Side-chain choices in a minibinder against Cas6/Cse3/CasE

The surface this binder covers is a patch of helices, rich in leucine, alanine and valine, bordered by loops carrying polar and charged residues. It belongs to the type I-E CRISPR-associated protein Cas6/Cse3/CasE from Acetobacteraceae.

Target sequence: MTVGFLSRVALRRDASVQALAGLLVPQGEGRQHGAAHHLLWVLFGDDPSRIRDFLWRQTEPGHFMILSARKPVDSHGLFEIESREFTPKLREGNRLRFLLRVNATIDRKVPGRKRSQRHDVVMDALYKLPPRERAAARESLVTTAMEAWLARQGHRTGFELKEGKLAIESCDVLHIPRAQGQGKATFGVVDVTGELCVRTPDLFTQALMQGFGRARAFGCGLMLVRRTI

Starting minibinder, 78 residues: QEFKFTREEYSEILEIFRSLYPVLKKDEGGRKYFVSVAAQFLKYLKKNNPEFFSSAKDFFKSFFSEEDLEKIFKGVNQ

Predicted complex (target, then binder):
């Protein structure tokens, strides 16, 4: 049963689009995340509801992977698109390698407050050290925090993280002016790779389509998987 | 980067702007983003392809709203 589409999307390589590319997806200083989100809506602009139903990540400048409920369509002549139906056909016990760019958060009850507060698990782990010690311990602390977080995600969404296989490919703090609500956003973004075992295939498939963690508008939450054997 | 658009690139870019505006104007975030892109494009033409600058302004007047045009032209003068 097809649950969506997985697409490779790239800005066209011809000179006119490449000449404009720097304005459409500005490079450097983290600006490309917000710009890309607005631009990628073009691929789904025929839907009168405007319901966000896609996950994305940038793989290199002007190049994206998109997981979406609807097939992306470029009627504006900006992109080269290769789409396929997303039919993961997962079974309990399947072993997968994964790649995930994520903003990993948890909600914690804070004494004296009615509402839980959202915490970035990487930032919380790093704040346990004096600032000058954080660089030396960063990879170990980030790896430990992400293992715990992903194990929790796996318990809730039907997969088991394989211990000892998690690698942190990058870890950044983004400072993004928000167009609505909460002023300037500051959050951690981690690229991780690892291995998992599928425990509840339907639940895990739903989680893949929903995305993991927060900050989906900024290219987070898309877990890309492939079989190890 | 010193860049000049060929006439063919310029014409295609103009059509891209016209086709994208109806989609991007549907929310305030997309509108602000696109206004900024349009202003940067005109600013770039003014410096690097001044022969195209006036015609690009006229082309933008054919589809941008008055409010967005004011913001675009204000951004060009920055």
């Amino acid at each position: 049963m097809t649950v969506g589409f997985l697409s490779r999307v790239a800005l066209r390589r011809d000179a006119s689009v490449q000449a404009l590319a720097g304005l459409l997806v500005p490079q450097g200083e983290g600006r490309q995340h917000g710009a890309a989100h607005h631009l990628l809506w073009v691929l789904f602009g025929d839907d009168p509801s405007r319901i966000r139903d896609f996950l994305w990540r940038q793989t290199e400048p002007g190049h994206f992977m998109i997981l979406s409920a609807r097939k992306p369509v470029d009627s504006h002549g900006l992109f080269e698109i290769e789409s396929r139906e997303f039919t993961p056909k997962l079974r309990e016990g399947n072993r997968l390698r994964f790649l995930l760019r994520v903003n990993a958060t948890i909600d914690r009850k804070v004494p004296g407050r009615k509402r839980s507060q959202r915490h970035d698990v990487v930032m919380d782990a790093l704040y346990k050290l004096p600032p000058r010690e954080r660089a030396a311990a960063r990879e170990s602390l980030v790896t430990t925090a992400m293992e715990a977080w992903l194990a929790r995600q796996g318990h809730r969404t039907g997969f088991e993280l394989k211990e000892g296989k998690l690698a942190i490919e990058s870890c950044d703090v983004l400072h993004i002016p928000r167009a609505q609500g909460q002023g300037k956003a500051t959050f951690g973004v981690v690229d991780v790779t690892g291995e998992l075992c599928v425990r509840t295939p339907d639940l895990f498939t739903q989680a893949l389509m929903q995305g993991f963690g927060r900050a989906r508008a900024f290219g987070c939450g898309l877990m890309l998987v492939r079989r190890t054997i | 980067q010193e860049f000049k658009f060929t006439r063919e690139e310029y014409s295609e870019i103009l059509e891209i702007f016209r086709s994208l505006y109806p989609v991007l104007k549907k929310d305030e975030g997309g509108r602000k983003y696109f206004v900024s892109v349009a202003a940067q494009f005109l600013k770039y033409l003014k410096k690097n392809n001044p022969e195209f600058f006036s015609s690009a302004k006229d082309f933008f007047k054919s589809f941008f709203s008055e409010e967005d045009l004011e913001k675009i032209f204000k951004g060009v003068n920055q």

All structures and binding effects here are computed estimates, which only experiments could confirm.

At the start, the binder's first helix runs from target Ala15 and Ser16 toward Val42 and His76, while its second helix lies over target Leu23 and His38. Each variant is made from, and compared with, the best design so far, called the parent sequence.

Problem: What does the charge reversal D27R do in the loop after the binder's first helix?

Solution: By the model, this variant is far more likely to bind. Asp27 forms a salt bridge with target Arg50. Arg27 instead pairs with target Asp46, rests against Trp41 and Pro48, and hydrogen-bonds to the backbone of Asp47 and Arg50. Its long stem and positive tip appear to suit a site offering rings, an acid and backbone oxygens. Nearby, binder Lys26 trades a hydrogen bond to target Gly45 for contact with Pro48. D27R joins the parent sequence.

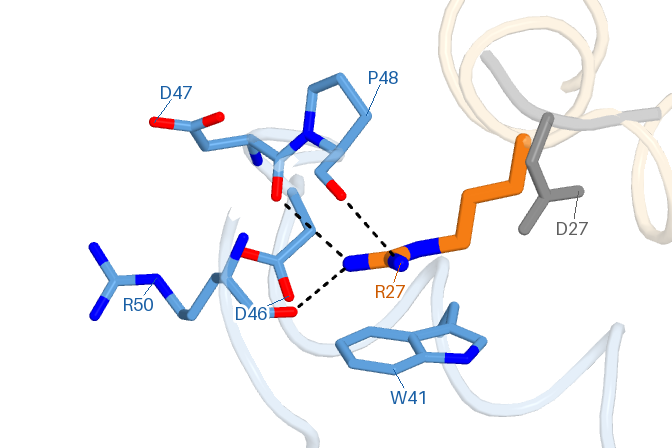
D27R, with the old side chain in gray, the new in orange, and target Trp41, Asp46, Asp47, Pro48 and Arg50 in blue. Here and below, any dashes link polar atoms that lie close in one sampled model; the text counts only contacts that most of the models share.

Problem: How does Q40M, a nonpolar substitution in the second helix, fare?

Solution: The model finds binding about as likely as before. Glutamine and methionine both lie against target Leu23, so the added hydrophobicity finds no new partner. Gln40 stays.

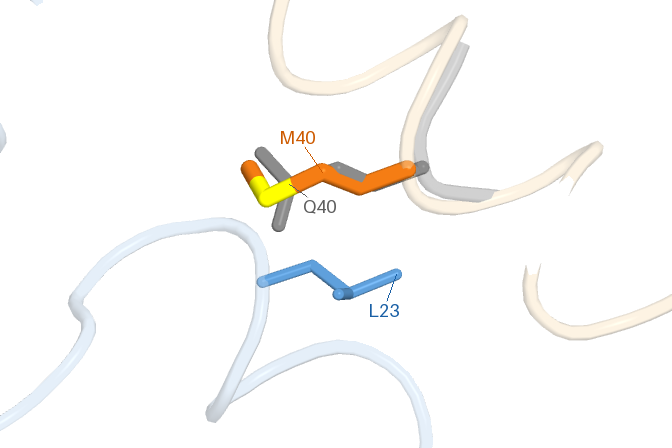
Q40M beside target Leu23.

Problem: What follows when S19K puts a positive charge on the first helix?

Solution: The predicted likelihood of binding is essentially unchanged. Ser19 hydrogen-bonds with target His76, whereas lysine leans against it, perhaps an even exchange. The parent sequence keeps serine.

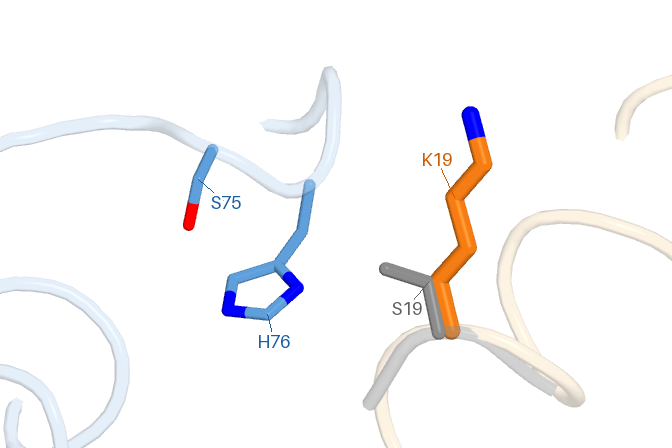
S19K near target Ser75 and His76.

Problem: What if S19K comes with the loop substitution R27S?

Solution: The pair is less likely to bind, by the model. Ser27 only grazes target Arg52, giving up arginine's hold on Trp41 and the Asp46 loop. Lys19 scarcely reaches target His76, and binder Phe3 leaves target Ala19. Since S19K alone is neutral, the loss of arginine is the probable cause. Neither substitution is kept.

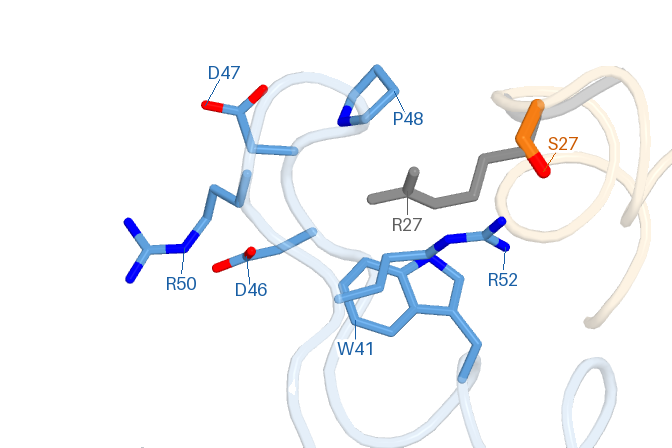
R27S with target Trp41, Asp46, Pro48, Arg50 and Arg52.

Problem: How do F3I, in the N-terminal loop, and G29A, in the second helix, act together?

Solution: They make binding less likely in the model. Phe3 covers target Ala19, but the smaller isoleucine finds no lasting contact. Position 29 just brushes target His38 either way. The lost ring is a plausible explanation, though the two effects are not separated, and both substitutions are dropped.

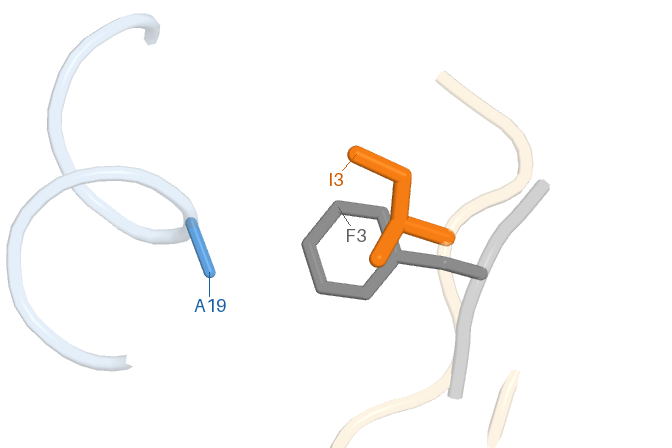
F3I and target Ala19.

Problem: What comes of combining I13H in the first helix with R27W in the loop?

Solution: The model rates this variant far less likely to bind, and cannot place it reliably on the target. In the parent sequence, which stands, Ile13 sits against target Ser16 and Leu20 while Arg27 holds the Asp46 loop. Two separate parts of the interface change at once, so neither substitution can take the blame alone.

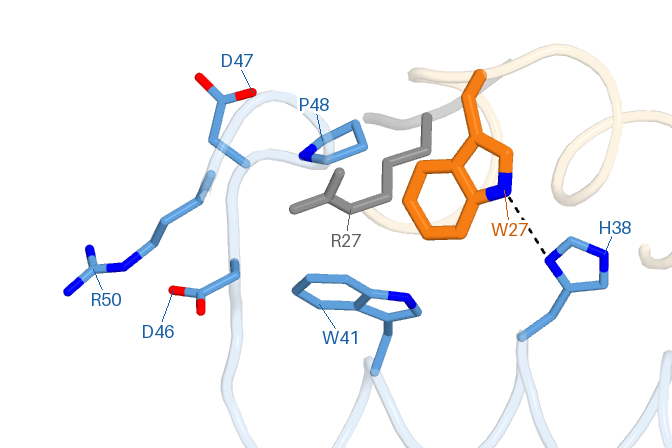
R27W with target His38, Trp41, Asp46, Pro48 and Arg50.

Problem: What does the single substitution I13R do?

Solution: Binding is far less likely by the model, and no dependable bound structure emerges. A long, charged side chain presumably fits poorly where isoleucine meets target Ser16 and Leu20, since burying a charge without a partner is costly. Ile13 stays.

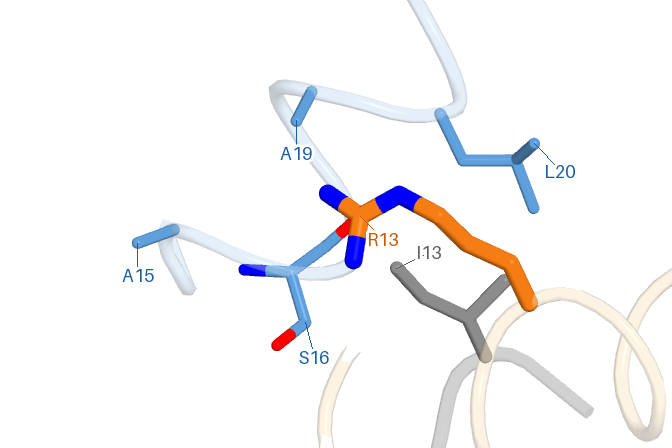
I13R among target Ala15, Ser16, Ala19 and Leu20.

Problem: And if I13A trims that side chain to a methyl group?

Solution: This variant is predicted to be about as likely to bind as the parent sequence. Alanine still meets target Leu20, although it loses Ser16, and binder Gln40 parts from target Leu23. The position seems not to need isoleucine's full bulk. The substitution is not adopted.

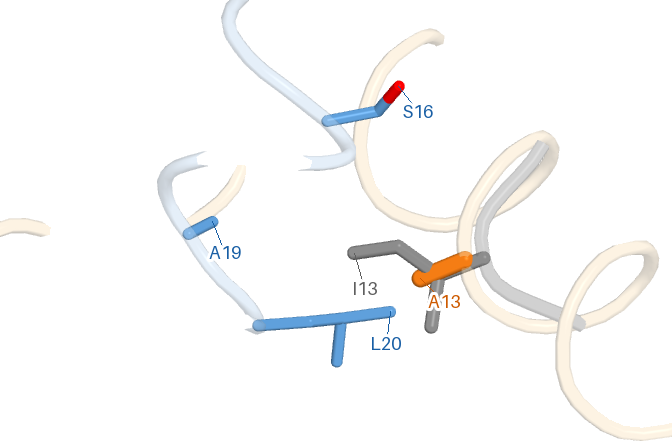
I13A with target Ser16, Ala19 and Leu20.

Problem: How does S19K fare alongside R27D, which restores the starting loop residue?

Solution: By the model, the combination is far less likely to bind, and it is set aside. Lys19 stays in touch with target His76. Asp27 regains its salt bridge to target Arg50 but lacks arginine's contacts with Trp41, Asp46, Pro48 and the loop backbone. With S19K neutral alone, this suggests that a charge pair cannot replace that broader fit.

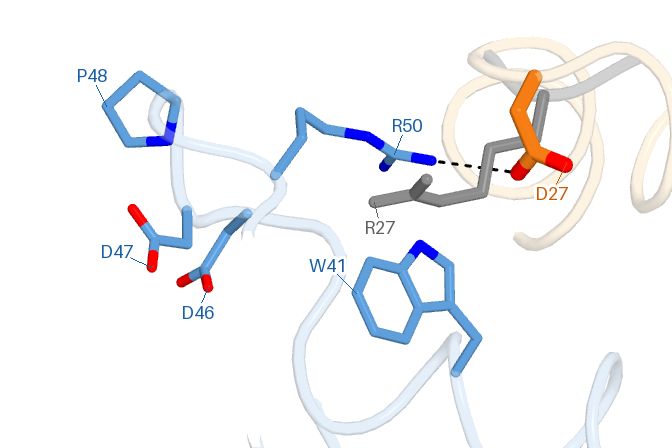
R27D facing target Trp41, Asp46, Asp47, Pro48 and Arg50.

Problem: What happens when I13T brings a hydroxyl group into the first helix?

Solution: The modelled chance of binding holds level. Threonine, branched near the backbone like isoleucine, keeps the contacts with target Ser16 and Leu20. Modest polarity appears tolerable in a compact side chain. The parent sequence is unchanged.

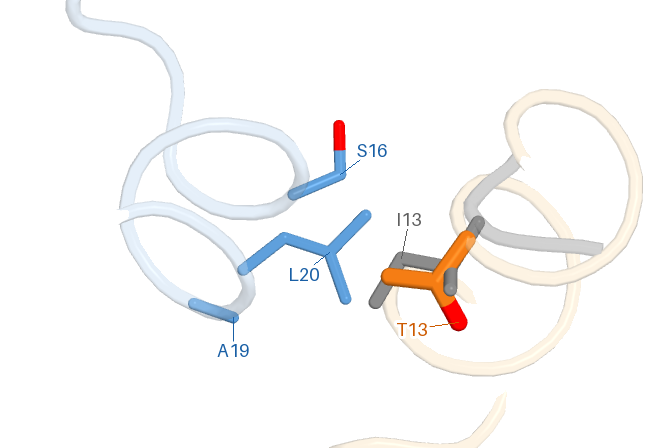
I13T beside target Ser16, Ala19 and Leu20.

Problem: What is the effect of S19K with R27Y, an aromatic substitution in the loop?

Solution: The variant is far less likely to bind, according to the model. Tyr27 lies against target Trp41 and hydrogen-bonds to His38, but leaves the Asp46 loop unengaged. Lys19 only skims target His76, which binder Val23 now reaches. The new contacts apparently cannot make up for arginine's, and neither substitution is retained.

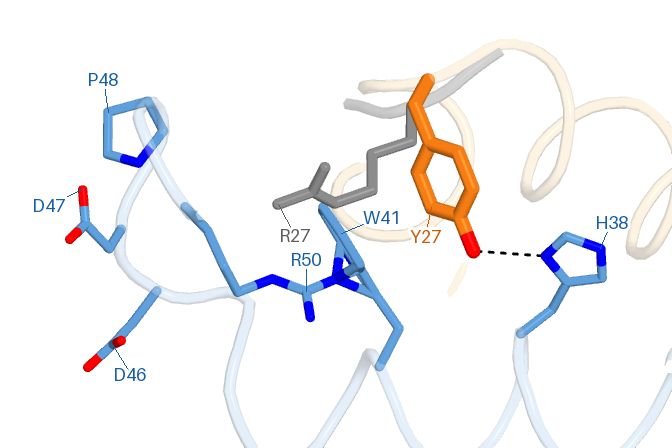
R27Y with target His38, Trp41, Asp46, Pro48 and Arg50.

Problem: What if R27G removes the side chain altogether?

Solution: The model makes binding less likely. Glycine has no stable contact with the target, and binder Ile16 slips away from target Leu20. This single substitution supports the value of Arg27, which stays. The contacts do not explain why glycine and serine cost less than tyrosine.

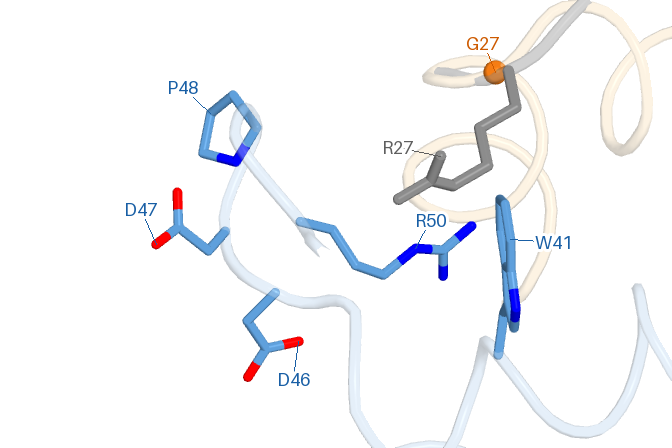
R27G near target Trp41, Asp46, Asp47, Pro48 and Arg50.

Problem: How does R27W do when paired with Q40K in the second helix?

Solution: Together they are far less likely to bind, by the model. Trp27 spreads over target Trp41, Gly45 and Pro48 without arginine's salt bridge or hydrogen bonds. Lys40 meets target Leu23 as glutamine does. The missing polar contacts are a reasonable suspect, though a cost from Q40K cannot be excluded. Both are discarded.

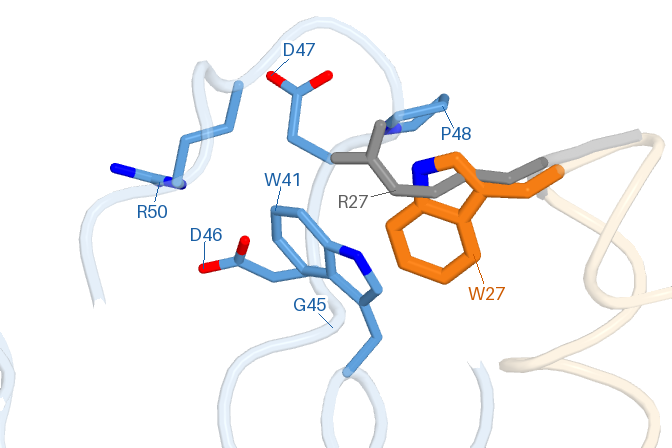
R27W with target Trp41, Gly45, Asp46 and Pro48.

Problem: What results from F3W in the N-terminal loop plus Y44I in the second helix?

Solution: This variant is more likely to bind, by the model. Trp3 keeps phenylalanine's contact with target Ala19, and Ile44 reaches target Leu23, where Tyr44 has no consistent partner. Fuller coverage of this nonpolar helix face may explain the gain, but neither substitution can be credited alone. Both enter the parent sequence.

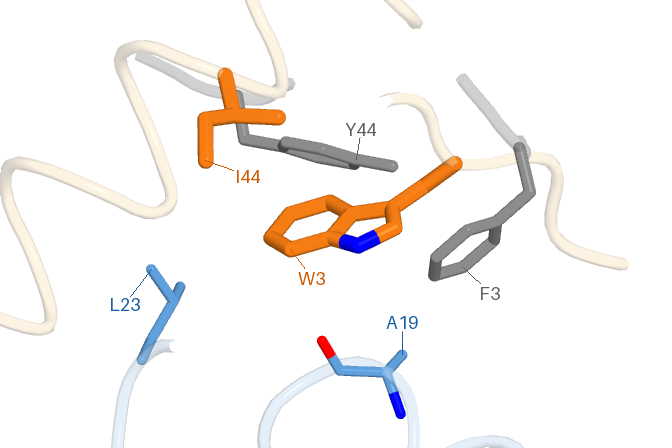
F3W and Y44I with target Ala19 and Leu23.

Problem: What does L20K do in the binder's first helix?

Solution: The model judges binding far less likely and yields no trustworthy arrangement of the complex. Binder Leu20 nestles among target Val42, His76 and Leu78, a largely nonpolar site that probably cannot compensate for taking lysine's charge out of water. Leucine stays.

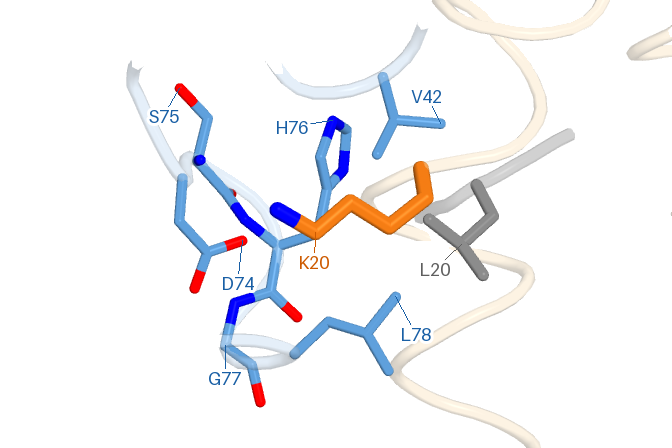
L20K, laid onto the earlier design's pose, with target Val42, His76 and Leu78.

Problem: How does I13V, which shortens a first-helix side chain by one carbon, compare?

Solution: Valine makes the design more likely to bind in the model, and joins the parent sequence. It touches target Ser16 and Leu20 just as isoleucine does, so the contacts do not explain the gain. Given the neutral results for alanine and threonine, an intermediate size with no polar group may simply fit best.

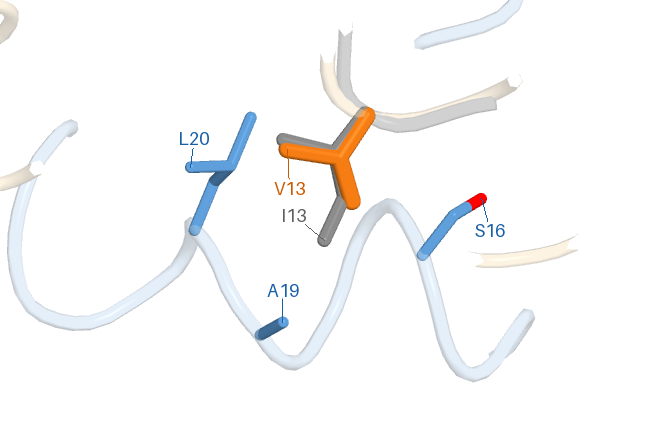
I13V next to target Ser16, Ala19 and Leu20.

Problem: What about V23I, which adds a carbon farther along the same helix?

Solution: By the model, it is neither more nor less likely to bind. Ile23 keeps valine's contact with target Val42 and extends to His76, while binder Ser19 loses a hydrogen bond to that histidine. The changes may offset each other, and Val23 stays.

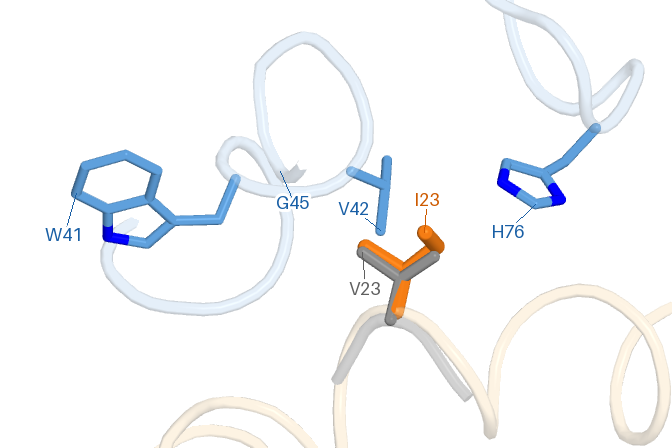
V23I with target Trp41, Val42, Gly45 and His76.

Problem: What follows from W3I in the N-terminal loop with F53R in the third helix?

Solution: The pair is predicted to be less likely to bind. In this parent sequence Trp3 spans target Ala19 and Leu23, whereas Ile3 reaches only Ala19. Binder Ile16 and Phe41 also lose target Val17 and Leu20, respectively. Position 53 has no persistent target contact either way, but arginine could disturb the binder's own fold, so the cause remains uncertain. Neither substitution is kept.

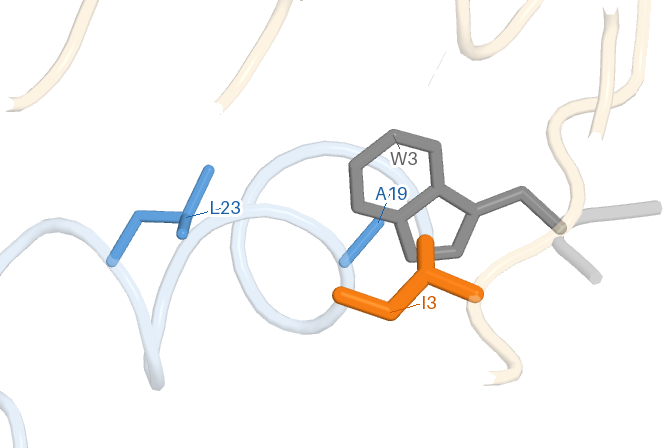
W3I beside target Ala19 and Leu23.

The best design overall carries F3W, I13V, D27R and Y44I. By the model, it is far more likely to bind than the start, and its interface is predicted with confidence.

Final sequence: QEWKFTREEYSEVLEIFRSLYPVLKKREGGRKYFVSVAAQFLKILKKNNPEFFSSAKDFFKSFFSEEDLEKIFKGVNQ

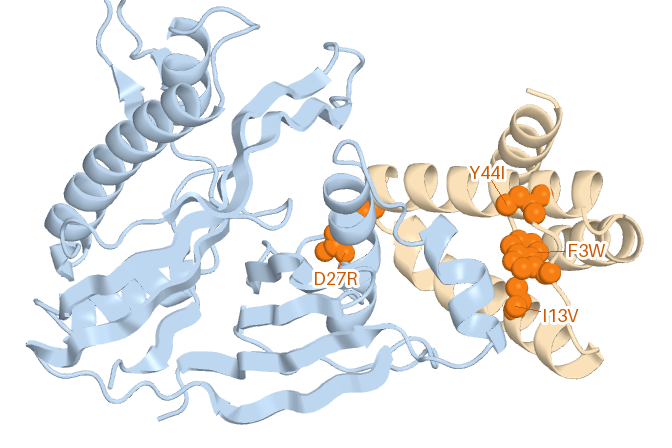
The final complex, with the target in pale blue, the binder in pale orange and side chains differing from the start as orange spheres.

The predictions favor a nonpolar binding face with arginine at binder position 27. In the final design, Arg27 lies against target Trp41 and Pro48 and hydrogen-bonds to the Asp47 backbone, although its earlier salt bridge is no longer seen. They also favor leucine at binder position 20, against target Val42, His76 and Leu78, and a compact, uncharged residue at 13, preferably valine, against target Ser16 and Leu20.

Binder Trp3 and Ile44 are favored as a pair, though only Trp3 retains steady target contact, with Ala19 and Leu23. Binder Phe17, Tyr33, Val37 and Phe41 also cover the target's helices, but are untested. Positions 19, 23 and 40 tolerate the single substitutions tried. The predictions argue against long, charged side chains at binder positions 13 and 20, against small, acidic or aromatic replacements for Arg27 and, less certainly, against giving up the aromatic ring at position 3.